Client: The target is 6-carboxy-5,6,7,8-tetrahydropterin synthase from Planctomycetota. The site is a mostly helical surface with adjoining loops, and the binder is a nanobody.

Target sequence: MFTITVQSTFSAAHALSIAGQKETLHGHDFVTTVEIQGDRLDQDGLVCDFHTAKAALEAILDEFNNSNLNEIGPFNQPAGGINPTAENIAKYIYSEMHSRLDAALEPHAKVTAVSVTESPGCATTYRP

Starting nanobody: QVQLQESGGGLVQPGGSLRLSCAASGFTFSYHKMYWVRQAPEKGLEWVSTIHPGIGWTYYKDSVKGRFTVSRDNAKNTLYLQMNSLKPEDAAQYYCATELYTLTGSREYRGQGTQVTVSS

Backbone model:
């Protein structure tokens, strides 16, 4: 079993709704780590090419970078929108990475985790 | 070969309902988010709704939220749009769409569309 990881960062602002109260908009540098696992290597001896995996991640994060997350769907829903928490950001990034990579990587490898670090020591990991 | 085929359009009175379908083939449907977009005469394409694969998230253009429901059936490779409380402003050609990825790039695909007409 091999695990590869790729990591990239985006800067964005969000305002969470907690217990019915919306926070003041504030910003973070979010660090995102994606794990890809496989039992078998491809014809080049790889689980997944690091450049391919990192390029996919960076394309996703570019949509968030330098933005207000509350204005990006799915988080941009006036009534009952999805709160842009680190948990929901991690789930979104997983869904996008899965779509971009897993059809080409399965059955030998797949995306297995996405971690989002909101601040040092404060990270959330989504495992499907 | 990637194919997207919309159906279910038609003529409906204001306040009426229609259910659109999109049959998909030529790719692993369950791995990809799907969109509905629409185009009225003399206007550009307008995003209507998105459904994510796997995690089940849906989201909508503000003007249709609460009236339209997007759903998918991965076993049938079919995307749906339930449209309730239709307004004259909803009249358009409706398309389903997706973005498919290879390890080296991506390509957007869109069907030929189905017409929705709302008239009193």
């Amino acid at each position: 079993m091999f695990t590869i990881t790729v990591q990239s960062t985006f800067s964005a602002a969000h305002a969470l709704s907690i217990a019915g109260q919306k926070e003041t908009l504030h910003g973070h540098d979010f660090v995102t780590t994606v794990e890809i696992q496989g039992d078998r290597l491809d014809q080049d001896g790889l689980v997944c090419d690091f450049h391919t995996a990192k390029a996919a991640l960076e394309a996703i994060l570019d949509e968030f970078n330098n933005s207000n997350l509350n204005e990006i769907g799915p988080f941009n829903q006036p009534a009952g929108g999805i709160n842009p928490t680190a948990e929901n950001i991690a789930k979104y990034i997983y869904s996008e990475m899965h779509s971009r990579l897993d059809a080409a990587l399965e059955p030998h490898a797949k995306v297995t985790a996405v971690s989002v670090t909101e601040s040092p020591g404060c990270a959330t990991t989504y495992r499907p | 070969q990637v194919q997207l085929q919309e159906s279910g359009g038609g003529l409906v009175q204001p306040g009426g309902s229609l259910r659109l379908s999109c049959a998909a083939s030529g790719f692993t449907f369950s791995y990809h988010k799907m969109y509905w977009v629409r185009q009225a005469p003399e206007k550009g394409l307008e995003w209507v709704s998105t459904i994510h694969p796997g995690i089940g998230w849906t989201y909508y253009k503000d003007s249709v939220k609460g009236r339209f429901t997007v759903s998918r059936d991965n076993a049938k490779n079919t995307l749906y749009l339930q449209m309730n409380s239709l307004k004259p402003e909803d009249a358009a050609q409706y398309y389903c769409a997706t973005e498919l990825y290879t390890l080296t790039g991506s390509r957007e695909y869109r069907g030929q569309g189905t017409q929705v007409t709302v008239s009193s």

Consultant: Every structure and change in binding here is computed, with no confirmation by measurement. Numbering is sequential along each chain, not by an antibody scheme. Swaps are always in the binder, and three-letter names mean target residues unless marked otherwise.

Client: The first design changes histidine 52 to valine and glycine 54 to valine in CDR2. The histidine rests on Tyr92 and hydrogen-bonds to Ser95; the glycine has no lasting contact. What happens to binding?

Consultant: It probably improves, and this becomes the template for further swaps. Valine 52 only grazes the old partners, while valine 54 meets Tyr94 and His98. Covering those rings may be the gain, though neither swap is tested alone.

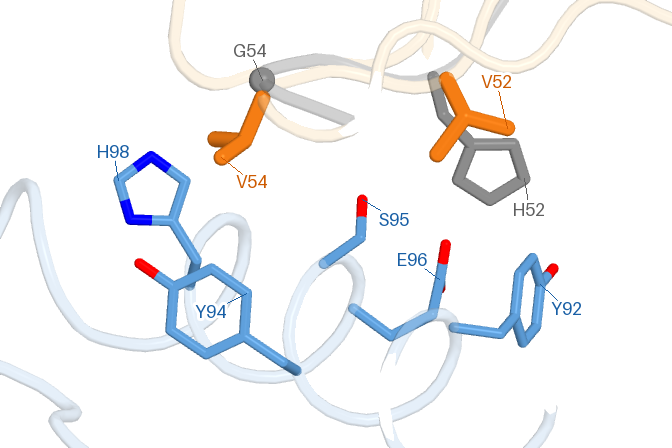
Histidine 52 and glycine 54 to valine near Tyr92, Tyr94 and His98, with old side chains gray, new ones orange and target residues blue. Dashes in these pictures mark polar contacts in a single prediction; only those that persist from model to model count as bonds in the text.

Client: Is binding better or worse with valine 52 to histidine, valine 54 to leucine and, at a CDR3 position without steady contact, glutamate 99 to aspartate?

Consultant: Worse, most likely. Histidine lies against Tyr92 and leucine keeps both rings, but binder Pro53 loses its backbone hydrogen bond to Ser95. The larger side chains may unsettle CDR2.

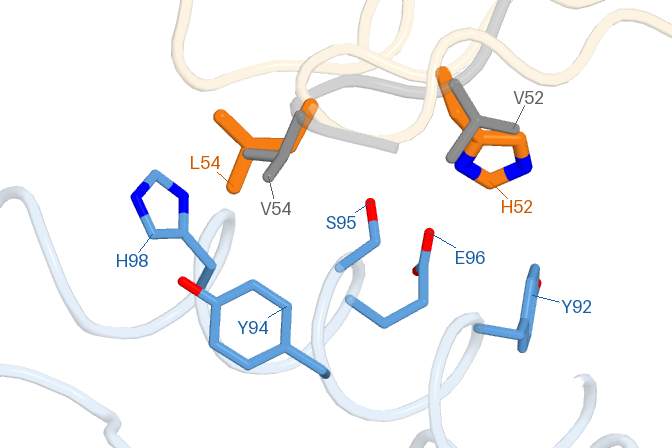
Valine 54 to leucine and valine 52 to histidine, beside Tyr92, Tyr94, Ser95 and His98.

Client: In CDR1, position 32 just brushes Ser99. Is binding preserved, improved or reduced following histidine 32 to asparagine?

Consultant: Preserved, by prediction, and the template stays. Asparagine touches Ser99 just as lightly, so little seems to depend on it.

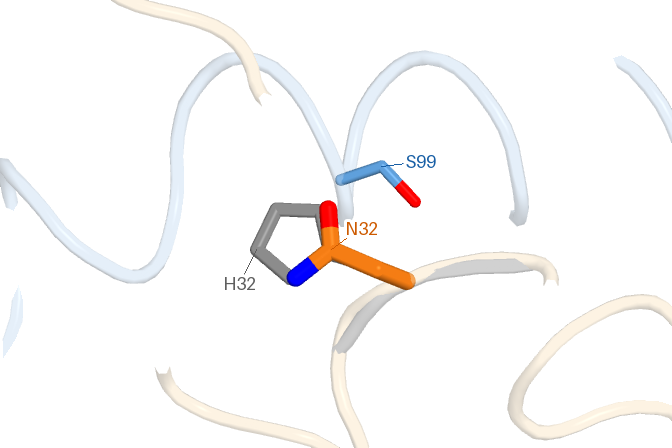
Histidine 32 to asparagine, beside Ser99.

Client: Take isoleucine 55 to tyrosine, tyrosine 101 to asparagine and threonine 102 to glutamate. The isoleucine contacts Lys91, Ser95 and Tyr126; in CDR3, the tyrosine meets Ser99 and Arg100, which the threonine grazes. How does affinity compare with the template's?

Consultant: It is predicted to fall far short, with no reliable placement on the target. Disturbed packing in two loops could explain that, but the swaps cannot be separated.

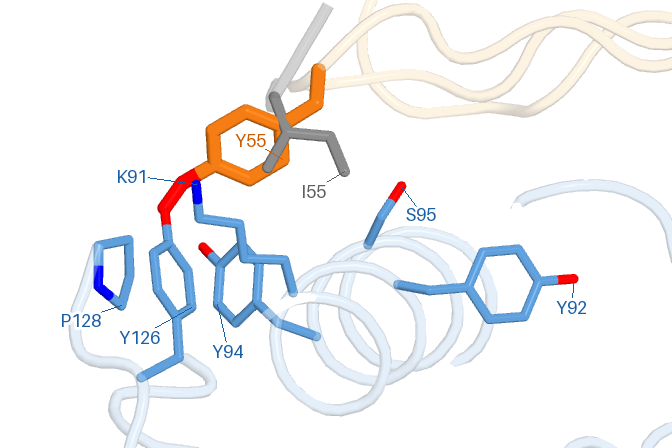
Isoleucine 55 to tyrosine, with Lys91, Ser95 and Tyr126.

Client: Binder Tyr31 lies against His98, Asp102 and Ala103, with a hydrogen bond to Glu106 and a backbone one to Ser99. Binder Tyr59 covers Gly73, Pro74 and Gln77. Does changing tyrosine 31 to isoleucine, tyrosine 59 to asparagine and threonine 102 to leucine strengthen the hold?

Consultant: No, predicted binding weakens. Isoleucine keeps only His98 and Asp102, the other two make no steady contact, and the binder shifts. Losing two broad rings probably costs packing.

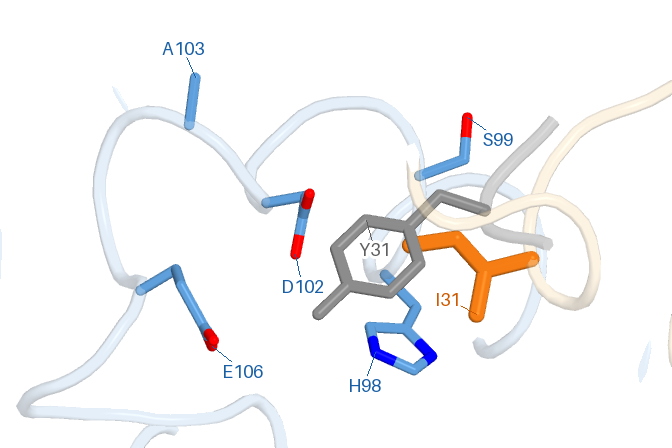
Tyrosine 31 to isoleucine, near His98, Asp102 and Glu106.

Client: Suppose we change tyrosine 31 to arginine, threonine 102 to serine and, against Tyr94 and His98, valine 54 to glutamate. Is this a poorer binder?

Consultant: Yes, a poorer one in the model. Yet arginine forms salt bridges with Asp102 and Glu106, and glutamate hydrogen-bonds to Tyr94 and His98. These bonds may not repay the cost of pulling charged groups out of water.

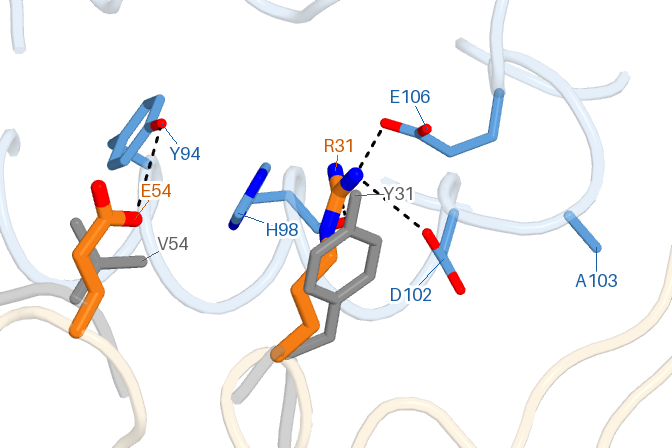
Tyrosine 31 to arginine and valine 54 to glutamate, with Tyr94, His98, Asp102 and Glu106.

Client: Binder Leu103 touches Thr52 and Ala104. What happens with leucine 103 to glutamate, plus tyrosine 31 to glutamine and isoleucine 55 to leucine along the helix bearing Ser95 and His98?

Consultant: Binding probably deteriorates sharply. No trustworthy pose emerges, so blaming lost nonpolar contact at 31 and 103 is only a guess.

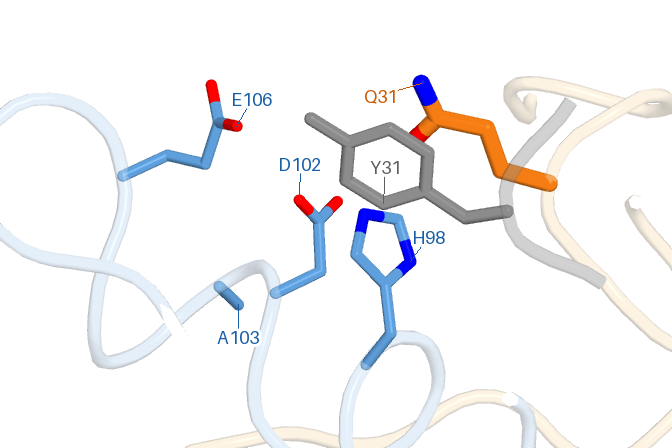
Tyrosine 31 to glutamine, with His98, Asp102, Ala103 and Glu106.

Client: Binder Trp57 in CDR2 sits among Pro74, Ile82, Asn88 and Lys91. Is binding better or worse with tryptophan 57 to lysine, tyrosine 59 to glutamine and tyrosine 101 to glutamine?

Consultant: Much worse, most likely, and the binder cannot be placed with confidence. Three contacting rings become flexible polar chains, which presumably cannot cover the same surface.

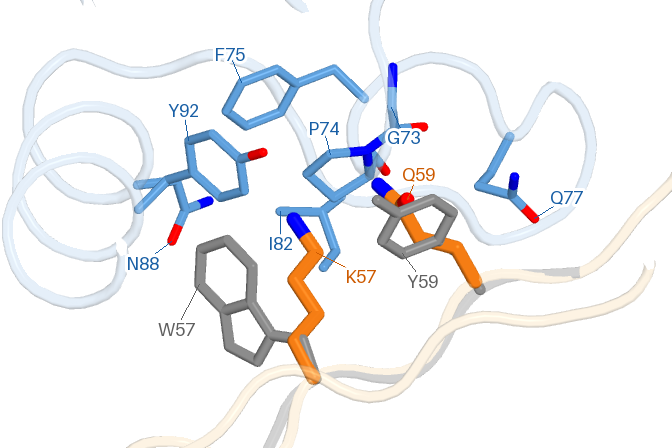
Tryptophan 57 to lysine and tyrosine 59 to glutamine, laid onto the template's pose near Pro74, Gln77 and Ile82.

Client: At those same aromatic contacts, is binding preserved, improved or reduced following tyrosine 31 to asparagine, tryptophan 57 to arginine and tyrosine 101 to isoleucine?

Consultant: Greatly reduced, the prediction says, again without a dependable pose. The rings seem to matter collectively, though this cannot rank them.

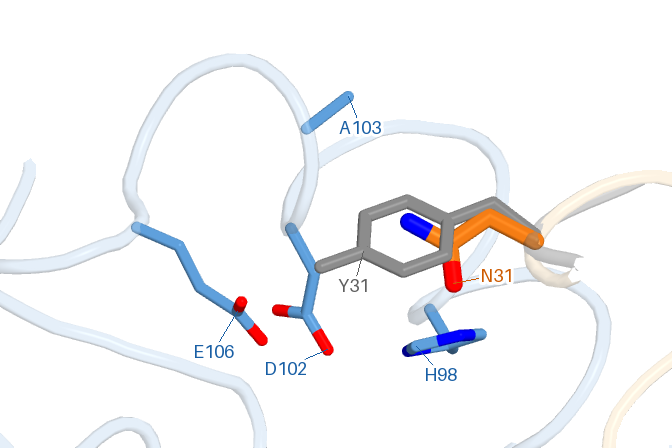
Tyrosine 31 to asparagine, overlaid on the template's pose near His98, Asp102 and Glu106.

Client: How does affinity compare after tyrosine 31 to serine, at the Glu106 contact, and tyrosine 101 to tryptophan, at Ser99 and Arg100?

Consultant: It is expected to fall short of the template. Serine hydrogen-bonds to His98 and keeps the backbone bond to Ser99, while tryptophan rests on Arg100. The packing lost at 31 is a plausible cause.

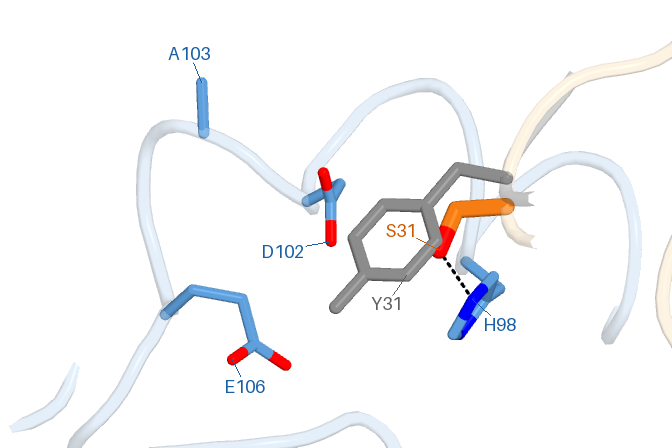
Tyrosine 31 to serine, with His98, Asp102, Ala103 and Glu106.

Client: Does tyrosine 31 to serine alone strengthen the hold?

Consultant: No, modelled binding gets weaker. Only the backbone bond to Ser99 survives at that position, suggesting that serine is too small to span the patch from His98 to Glu106.

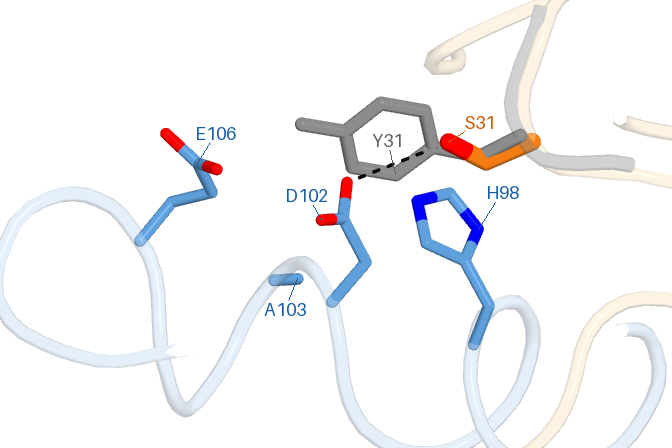
Tyrosine 31 to serine as a single swap, near His98 and Glu106.

Client: Suppose we have tyrosine 31 to tryptophan and proline 53 to leucine, where the proline's backbone bonds to Ser95. Is the binder poorer?

Consultant: No, it is predicted to be about as good, and the template stays. Tryptophan covers His98, Asp102, Ala103 and Glu106 without tyrosine's hydrogen bonds, and leucine has no steady partner. A broad ring may be the main need at 31, although new contacts from binder His32 to Ser99 could be compensating.

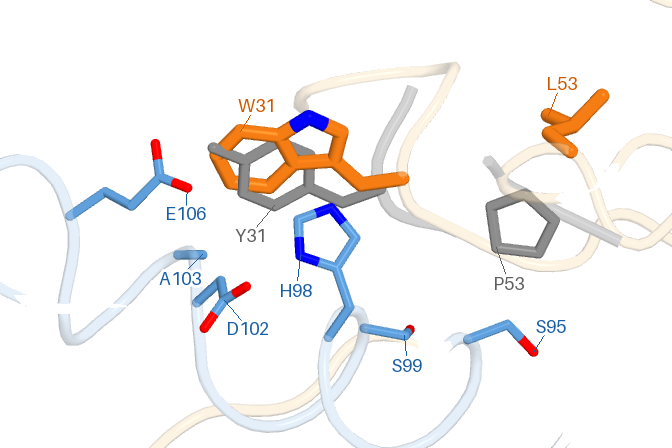
Tyrosine 31 to tryptophan and proline 53 to leucine, with Ser95, His98, Asp102 and Glu106.

Client: What happens with histidine 32 to asparagine, proline 53 to glycine and tyrosine 101 to tryptophan? The old residues face Ser99, Ser95 and the Ser99–Arg100 pair, respectively.

Consultant: Binding probably improves, and all three enter the template. Tryptophan reaches Ala59 as well as Arg100. Binder Val54 takes over the backbone bond to Ser95, and binder Val52 settles against Tyr92. Glycine may let CDR2 adjust while the larger ring bridges two helices, but the credit cannot be divided.

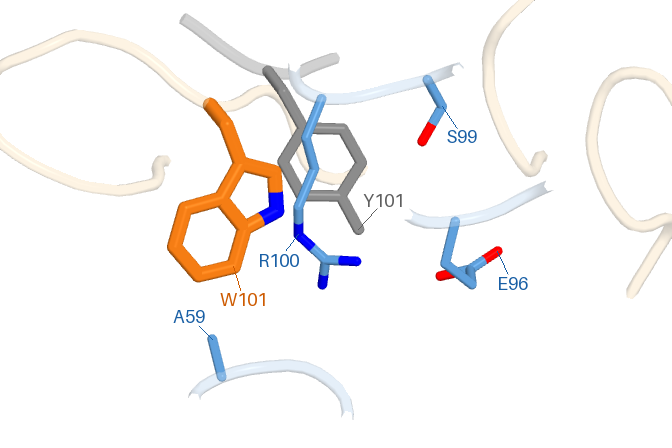
Tyrosine 101 to tryptophan, near Ala59, Ser99 and Arg100.

Client: Binder Trp57 now touches Tyr92 besides Pro74, Ile82, Asn88 and Lys91. Is binding better or worse with tryptophan 57 to tyrosine?

Consultant: Worse, most likely. Tyrosine hydrogen-bonds to Asn88 but no longer packs against it or Tyr92. The double ring apparently fills this space better.

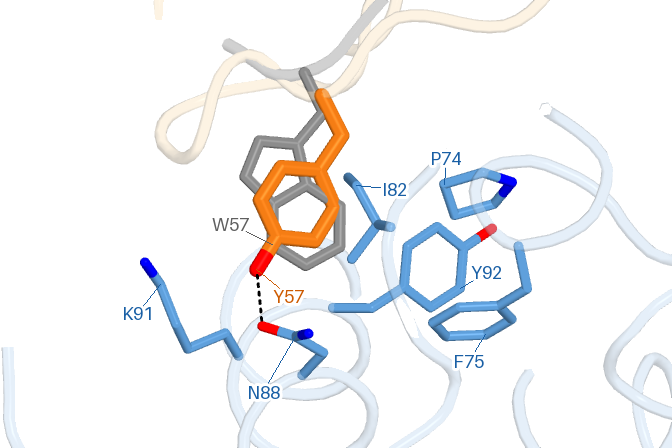
Tryptophan 57 to tyrosine, among Pro74, Ile82, Asn88, Lys91 and Tyr92.

Client: Binder Val54 nestles against Tyr94, Ser95 and His98. Is binding preserved, improved or reduced following valine 54 to asparagine?

Consultant: Greatly reduced, by prediction. Asparagine hydrogen-bonds to Ser95 but leaves both rings, and binder Tyr60 loses its backbone bond to Gln77. This single swap argues for nonpolar packing at 54.

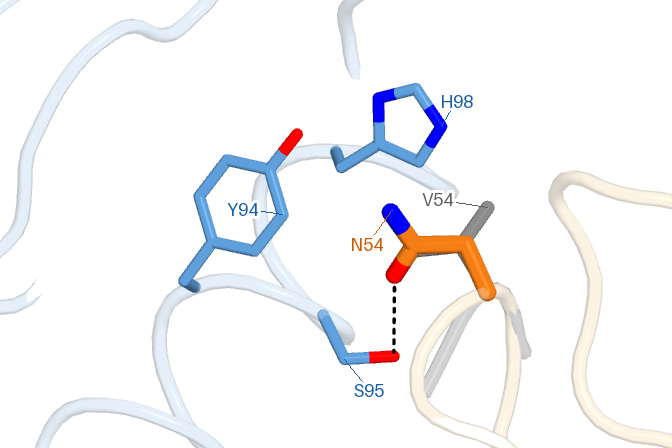
Valine 54 to asparagine, beside Tyr94, Ser95 and His98.

Client: How does affinity compare with valine 54 to leucine, on that same patch, and leucine 103 to aspartate, where the old side chain now only skims Thr52?

Consultant: Computed affinity falls short of the template's. Leucine 54 keeps both rings and the backbone bond, and aspartate still skims Thr52, but binder Tyr31 loses Ala103 and Glu106. Either extra bulk or the new charge could be responsible.

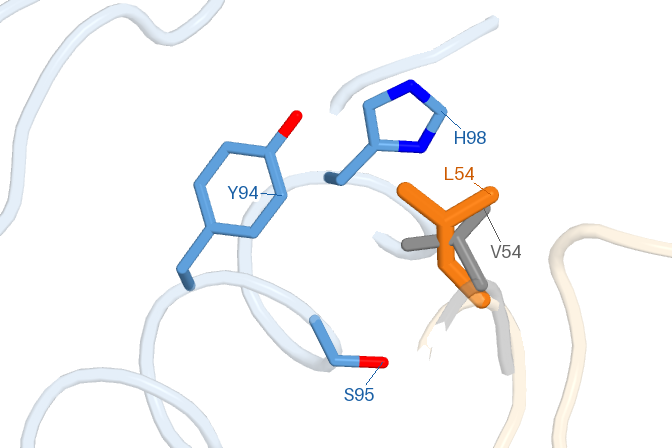
Valine 54 to leucine, beside Tyr94, Ser95 and His98.

Client: Binder Thr102 has no lasting target contact. Does threonine 102 to serine strengthen the hold?

Consultant: Yes, predicted binding strengthens greatly, making this the template. Serine has no steady contact either, but neighbouring binder Trp101 trades Ala59 for Ala55 and Ala56. Removing a methyl group may let CDR3 seat that ring better, an indirect effect the contacts only suggest.

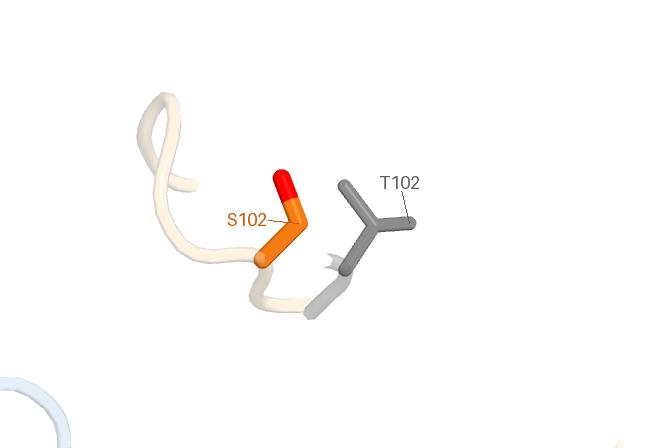
Threonine 102 to serine, with no target residue close enough to draw.

Client: Binder Trp101 now lies against Thr52, Ala55, Ala56 and Arg100. Suppose we change tryptophan 101 to tyrosine. Is the binder poorer?

Consultant: Yes, far poorer in the prediction. Tyrosine contacts Ser99 and hydrogen-bonds to Arg100, but gives up Thr52, Ala55 and Ala56. Tryptophan's reach across both helices seems important here.

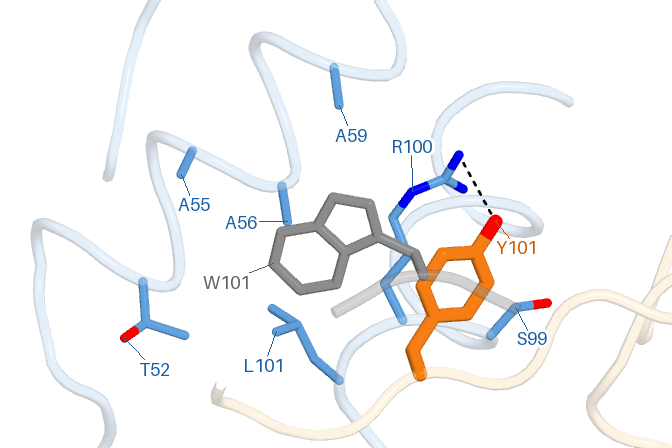
Tryptophan 101 to tyrosine, with Thr52, Ala55, Ala56, Ser99 and Arg100.

Client: Which design is best overall?

Consultant: The template that gains serine 102, predicted to bind far better than the start, with a confidently modelled interface. It carries binder Asn32, Val52, Gly53, Val54, Trp101 and Ser102.

Final sequence: QVQLQESGGGLVQPGGSLRLSCAASGFTFSYNKMYWVRQAPEKGLEWVSTIVGVIGWTYYKDSVKGRFTVSRDNAKNTLYLQMNSLKPEDAAQYYCATELWSLTGSREYRGQGTQVTVSS

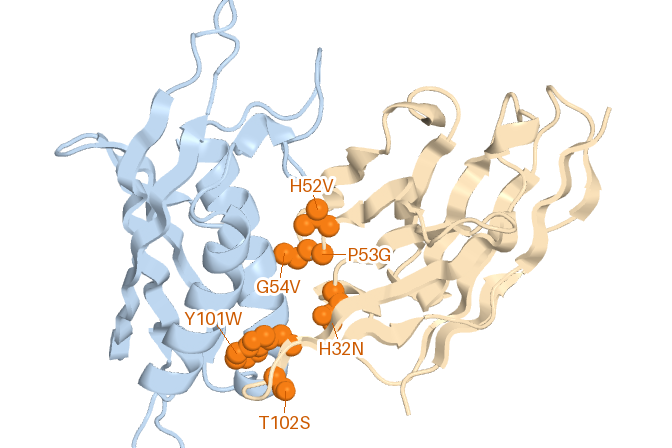
The whole final complex, with the target pale blue, the binder pale orange and side chains that differ from the start as orange spheres.

Client: What does this target want from a binder?

Consultant: The predictions favor broad aromatic contacts around a compact nonpolar centre. That means tyrosine, or perhaps tryptophan, at 31 across the His98 to Glu106 patch, tryptophan at 57 between Pro74 and Tyr92, and tryptophan at 101 spanning Ala55, Ala56 and Arg100, with serine beside it at 102. Valine suits 54, against Tyr94 and His98.

Binder Val52, Ile55 and Tyr59 add packing, and binder Lys33 forms a salt bridge with Glu96, though none is tested alone. The predictions disfavor shrinking the key rings or putting polar or charged side chains in place of them or of binder Val54, even when new hydrogen bonds or salt bridges appear.